# Fitting a nanobody to a transporter's regulatory subunit

A lone tryptophan sits among the strands of this binding site, with aliphatic side chains and an aspartate for neighbours. The target is a cation:proton antiporter regulatory subunit from Staphylococcus delphini, possibly just one domain of it.

Target sequence: MRKQMLVDWIKVGQLSPLKDMNIEQAEHRVPNGVNIVGISRGSDIIPKPDSSERIHEGDILLVIGYNDAVSEFEAVCRPQG

Starting nanobody: QVQLQESGGGLVQAGGSLRLSCAASGRTDGLKVMGWFRQAPGKEREFVAAVTLQRGSTYYADSVKGRFTISRDNAKNTVFLQMNSLKPEDTAVYYCAGFVITLEGGEYNVYMYWGKGTQVTVSS

The predicted pose of the binder on its target:
């Protein structure tokens, strides 16, 4: 079985528990973790955000991790109002 | 180490269309995302559109959603920006961007590479 590292854009929904977490907290929210390697916020992209950067509703996160972790992280982000 | 070459810019009437291309070459291992930014005179460079090369997931700035479409070809190292219903406000230099992600000392690092840009001018 071949593990594959994925990179994907994931939008933080209005009801996501991730809003107001910092990067470190968010990266460990799912088993095996993910890495948040960028944030798209409004007209800006913040590459390699600092671990203390807080996640806002509506952010689009550039995430890297193995298939399972990325899928679980997307599910955590998805809740919308 | 990644070189990005844009093409397809030009002058077009409002309401018209253009298709931009960007080819990546060089050391493209680790190249995971490609996209487009633009910069109008006197304004900061702003995000336009991006696509992930593995899954083909797309993301658009609100200002272009519904009018612009980003796509990739089968080689995964070339992306296109189809720009429809162009407005004078779309006038800018359009830059191709590539995101290379590496694992260094147990941490991921993101390096952004930029093309030289291609001018798009939309006349009213």
């Amino acid at each position: 079985m071949r593990k594959q590292m994925l990179v994907d854009w994931i939008k933080v929904g209005q009801l996501s528990p991730l809003k107001d977490m910092n990067i470190e907290q968010a990266e460990h929210r799912v088993p095996n973790g993910v890495n948040i390697v960028g944030i798209s916020r409004g007209s800006d992209i913040i590459p390699k955000p600092d671990s203390s950067e807080r996640i806002h509703e509506g952010d689009i996160l550039l995430v890297i991790g193995y298939n399972d972790a990325v899928s679980e992280f997307e599910a955590v982000c998805r809740p919308q109002g | 180490q990644v070189q990005l070459q844009e093409s397809g810019g030009g002058l077009v009437q409002a309401g018209g269309s253009l298709r931009l291309s960007c080819a990546a070459s060089g050391r493209t291992d680790g190249l995971k995302v490609m996209g487009w930014f633009r910069q109008a005179p006197g304004k900061e460079r702003e995000f336009v559109a991006a696509v992930t090369l593995q899954r083909g997931s797309t993301y658009y700035a609100d200002s272009v959603k519904g009018r612009f479409t980003i796509s990739r070809d089968n080689a995964k190292n070339t992306v296109f920006l189809q720009m429809n219903s162009l407005k004078p406000e779309d006038t800018a230099v359009y830059y191709c961007a590539g995101f290379v992600i590496t694992l260094e000392g147990g941490e991921y690092n993101v390096y952004m590479y930029w093309g030289k840009g291609t001018q798009v001018t939309v006349s009213s």

Nothing was measured in a lab: structures and outcomes alike are computed predictions. Each trial made replacements in the running best nanobody and was compared with it. Numbering is sequential along each chain, with no antibody scheme.

## 1. S57K and Y108S

In the nanobody's CDR2, S57 hydrogen-bonded to target D8, while Y108 in CDR3 lay against target M5, N35 and I64. Replacing both was predicted to weaken binding. No reliable pose emerged, so either the lost hydroxyl or the lost ring could have been responsible.

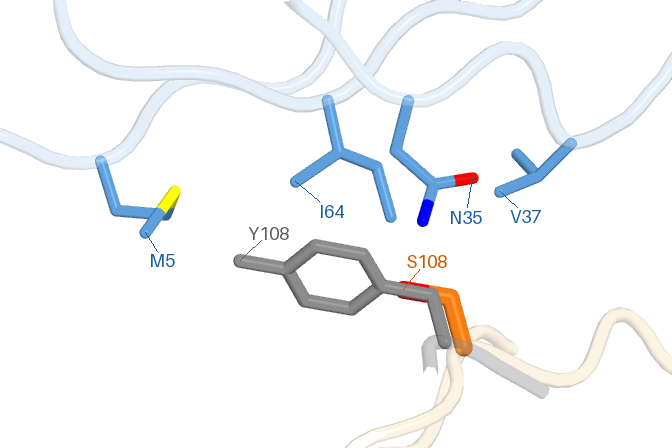
Y108S beside target M5, N35, V37 and I64, with the old side chain gray, the new one orange and the target's residues blue. Dashes in these pictures mark polar contacts in a single prediction; the description keeps to bonds found in a majority of the models.

## 2. R55L and N109Q

R55 in CDR2 touched target L6 and formed a salt bridge with D8; N109 in CDR3 hydrogen-bonded to target K48. Predicted affinity rose sharply, making this the running best. L55 rested against D8, Q109 only grazed K48, and S57 gained a backbone hydrogen bond to target W9. The salt bridge was evidently dispensable, though neither replacement can be credited alone.

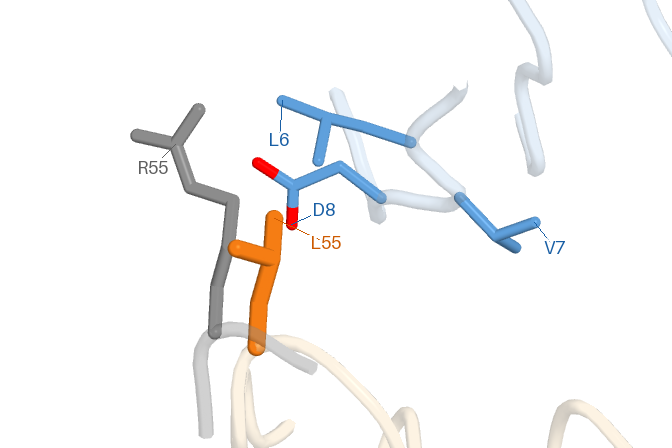
R55L beside target L6, V7 and D8.

## 3. F99Y and E107T

Within CDR3, F99 leaned on target I45 and E107 brushed target K48. The variant was a poorer predicted binder. Y99 shifted to target P47 and L62, and T107 made no lasting contact. A hydroxyl may be unwelcome in that nonpolar patch, but losing the acid could also have mattered.

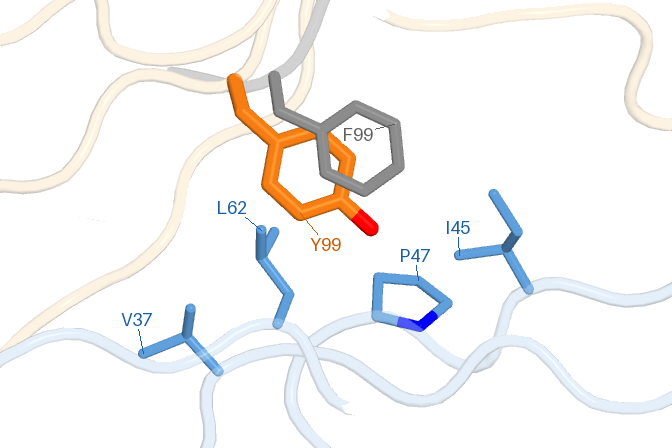
F99Y among target V37, I45, P47 and L62.

## 4. V33P

V33 in CDR1 nestled against target W9 and L62. Proline was predicted to impair binding severely, and the model could not settle on a pose. Proline restricts the backbone and lacks an amide hydrogen, so it may have distorted this stretch.

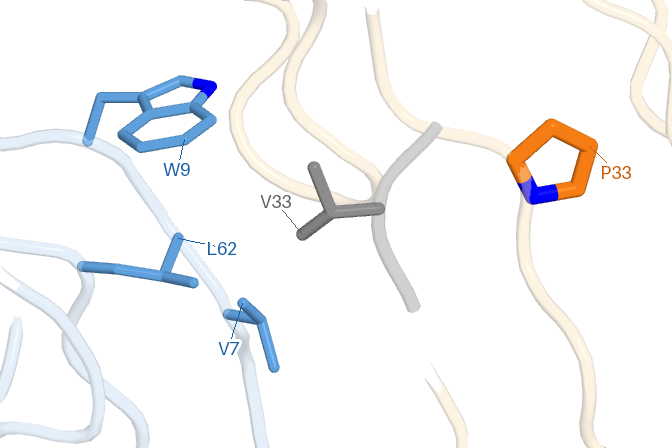
V33P laid onto the earlier design's pose, near target V7, W9 and L62.

## 5. F99Q

This time F99, the contact for target I45, was replaced alone. Predicted affinity fell steeply, with no dependable pose. A polar amide probably could not stand in for a hydrophobic side chain here.

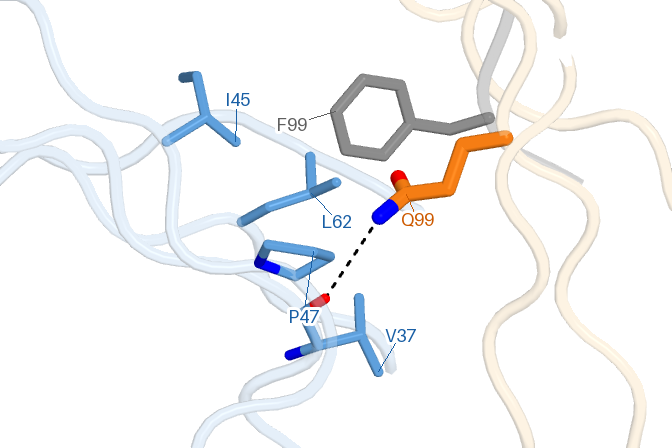
F99Q near target V37, I45, P47 and L62.

## 6. E107R and Y108H

E107 lightly touched target K48, and Y108 covered target N35, V37 and I64. The predicted effect was negative. R107 found no stable partner, while H108 contacted M5, N35 and I64 and hydrogen-bonded to N35. Repulsion between arginine and K48, or reduced cover of V37, may have outweighed that new bond.

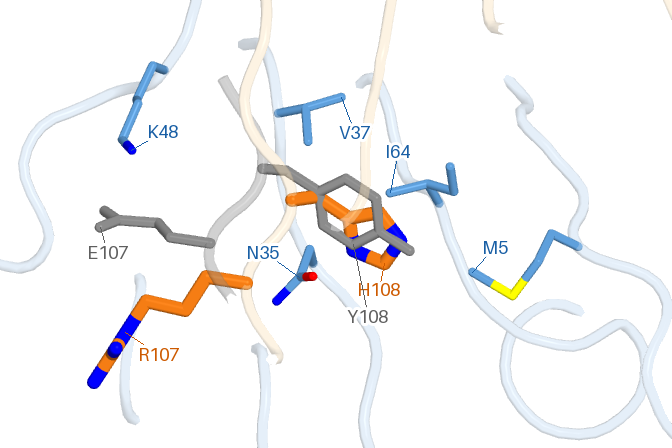
Y108H and E107R near target M5, N35, V37, K48 and I64.

## 7. L55P and Y108T

L55 lay against target D8, and Y108 against target N35, V37 and I64. This pair was predicted to weaken binding greatly, and its pose was uncertain. Proline may have strained CDR2, and threonine offers much less surface than tyrosine.

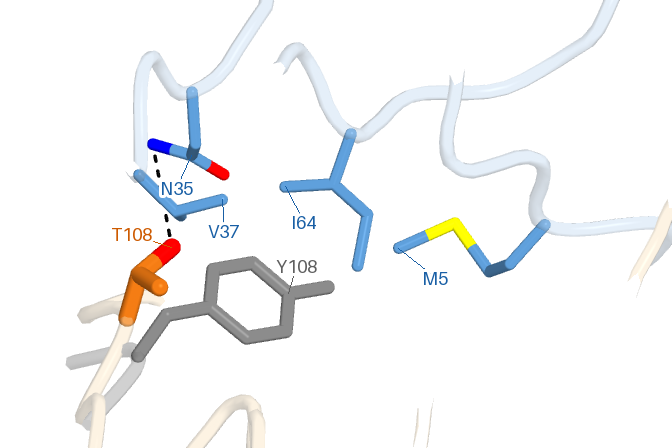
Y108T near target M5, N35, V37 and I64.

## 8. Y59H

Y59 in CDR2 touched target W9, S40 and I60, with a hydrogen bond to S40. Histidine gave a far better predicted binder and became the running best. It kept the same partners and hydrogen bond, while S57 lost its backbone bond to W9. The smaller ring may fit more comfortably, but the contacts do not explain the gain.

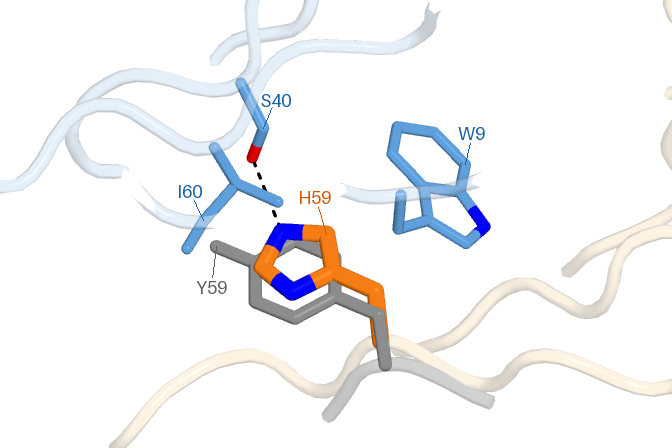
Y59H beside target W9, S40 and I60.

## 9. T58A

T58 in CDR2 only skimmed target W9. Predicted affinity was essentially unchanged, and the running best kept its threonine. Alanine skimmed W9 too, suggesting that this side chain contributed little.

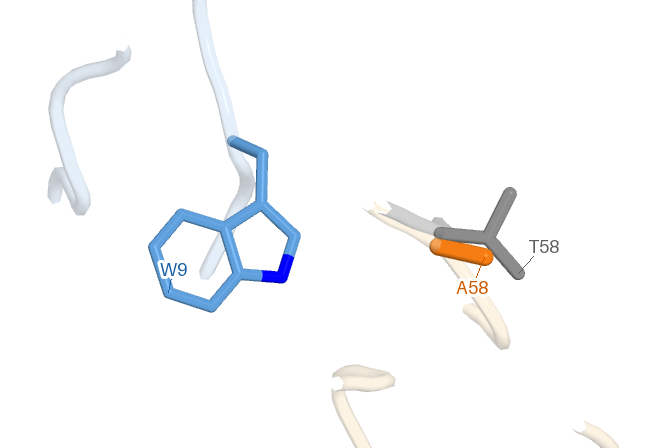
T58A beside target W9.

## 10. V33I and T52L

V33 touched target L62, and T52 in CDR2 sat against target V7 and W9. Enlarging both was predicted to impair binding badly. I33 added a contact with V7, but L52 lost W9. Nearby, Q54 lost its hydrogen bond to the backbone of target M5, and S57 its bond to target D8. The extra bulk may have pushed CDR2 off that strand.

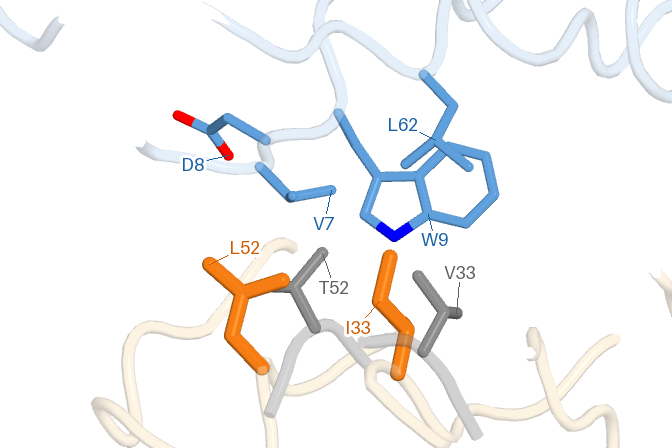
T52L and V33I near target V7, D8, W9 and L62.

## 11. A50Y and F99I

A50 in CDR2 was tucked against target W9, while F99 met target I45. Predicted affinity dropped a long way. Y50 reached both W9 and I45, and I99 touched target L62. However, H59 lost W9, T52 lost target V7 and framework F47 lost I45, suggesting that the new ring crowded out its neighbours.

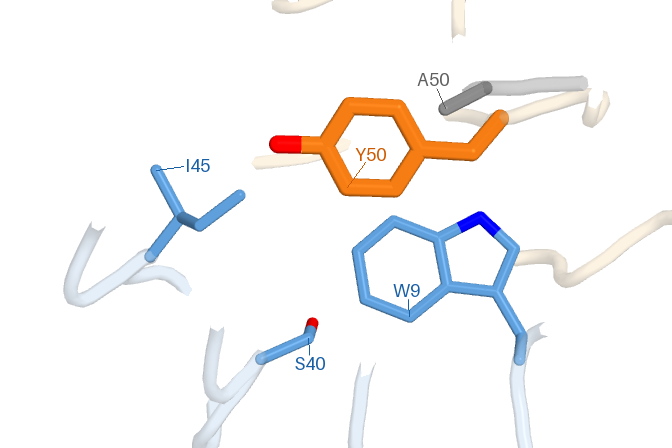
A50Y near target W9, S40 and I45.

## 12. H59M and M112Y

H59 contacted target W9, S40 and I60, and M112 in CDR3 rested on target P47. The result was a much poorer predicted binder. Y112 still met P47, but M59 kept only W9 and I60, and a salt bridge that E107 had by now formed with target K48 disappeared. Losing that bridge or the hydrogen bond to S40 may have contributed.

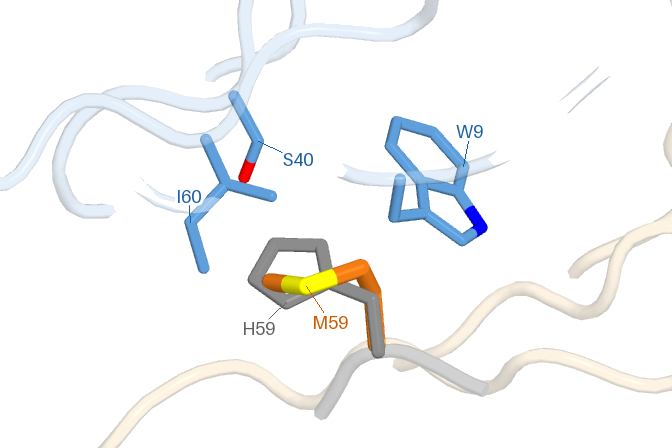
H59M beside target W9, S40 and I60.

## 13. L55W and Y108T

L55 touched target L6 and D8, while Y108 spanned target N35, V37 and I64. The predicted effect was strongly negative. W55 retained only L6. T108 hydrogen-bonded to N35 and made a backbone bond with target K48, but left V37 and I64, and E107 lost its salt bridge. The new polar contacts apparently could not compensate.

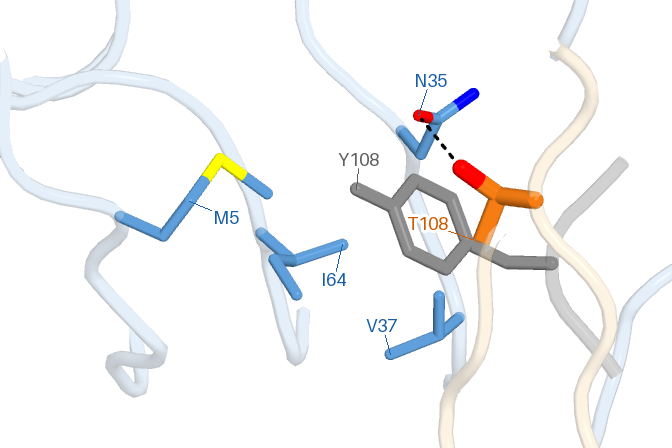
Y108T near target M5, N35, V37 and I64.

## 14. A50L and F99N

A50 lay against target W9, and F99 against target I45. These replacements were predicted to weaken binding substantially, and gave no trustworthy pose. Bulk at 50 and an amide at 99 both echoed earlier losses, so either could have been the cause.

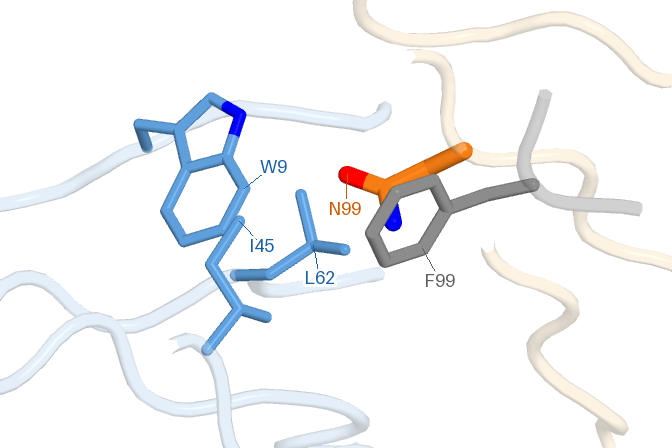
F99N near target W9, I45 and L62.

## 15. T58A and F99M

T58 grazed target W9, and F99 contacted target I45. The pair was predicted to improve binding and became the running best. A58 still only grazed W9, M99 settled against target L62, and S57 regained its backbone bond to W9, although Y108 lost target V37. Since T58A alone had been neutral, methionine probably supplied the gain, perhaps because its flexible, nonpolar chain suited the space.

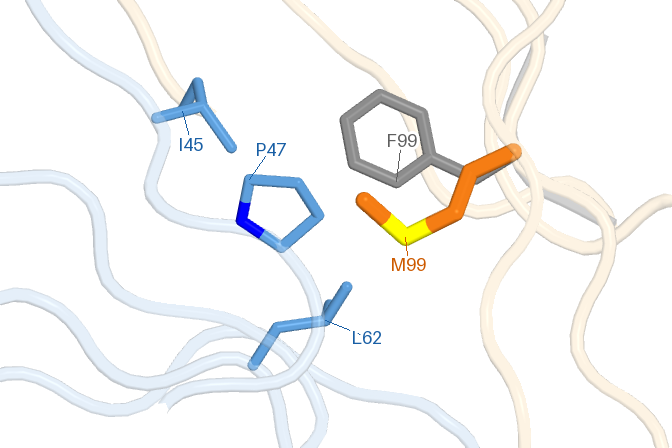
F99M among target I45, P47 and L62.

## 16. H59Y and E107G

H59 touched target W9, S40 and I60, and E107 was salt-bridged to target K48. Predicted affinity fell sharply. Y59 kept histidine's partners, whereas G107 had no consistent contact. Undoing the gain from trial 8 probably hurt, and removing the salt bridge may have added to the loss.

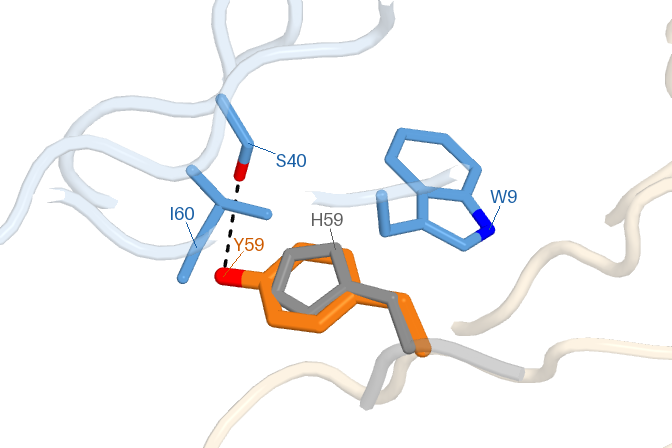
H59Y beside target W9, S40 and I60.

## 17. T52N and E107R

T52 sat against target V7 and W9, while E107 paired with target K48. The variant was a far poorer predicted binder, with no convincing pose. Asparagine lacks threonine's compact, branched shape, and arginine would put a positive charge near a lysine; either could have been costly.

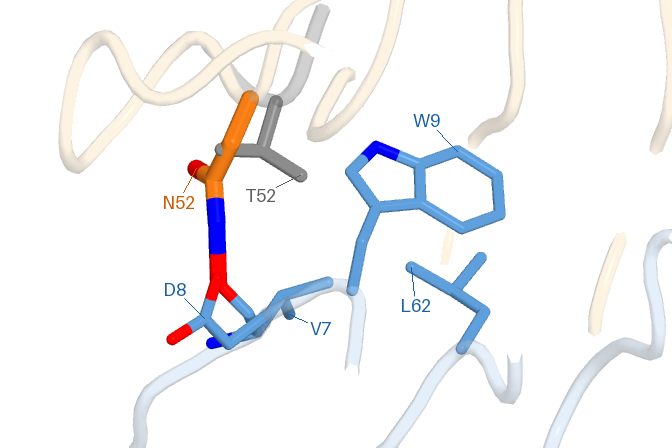
T52N near target V7, D8, W9 and L62.

## What this target wants

The overall best came from trial 15 and carried R55L, T58A, Y59H, F99M and N109Q. It was a far better predicted binder than the start, with a confidently modelled interface.

Final nanobody: QVQLQESGGGLVQAGGSLRLSCAASGRTDGLKVMGWFRQAPGKEREFVAAVTLQLGSAHYADSVKGRFTISRDNAKNTVFLQMNSLKPEDTAVYYCAGMVITLEGGEYQVYMYWGKGTQVTVSS

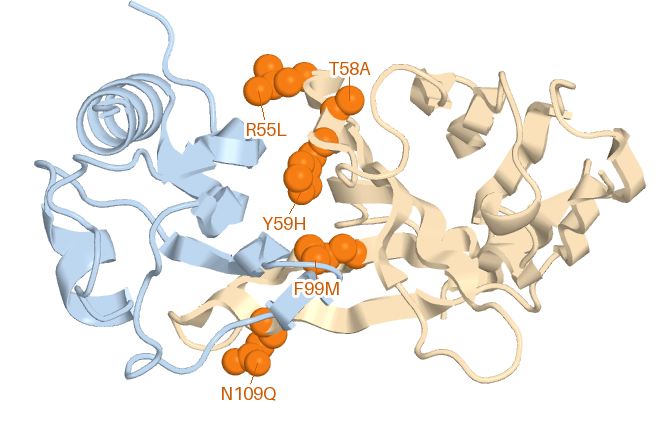
The whole final complex, with the target pale blue, the nanobody pale orange and side chains that differ from the start as orange spheres.

Around target W9, the predictions favor compact nanobody side chains: A50, T52 and a histidine at 59 that also hydrogen-bonds to target S40. Q54 and S57 supply hydrogen bonds along the same target strand, with L55 resting on it. Position 58 accepts threonine or alanine.

On the hydrophobic face, they favor V33 and a flexible, nonpolar M99 against target L62, and tyrosine at 108 over target N35 and I64. Framework F37 and F47 cover target I45, though neither was varied. Target K48 is met by an acidic E107 and a hydrogen bond from Q109.

The predictions argue against proline at 33 and a polar amide at 99. With less certainty, because these came in pairs, they also disfavor bulk at 50 or 52, proline or tryptophan at 55, smaller residues at 108 and removing the acid at 107.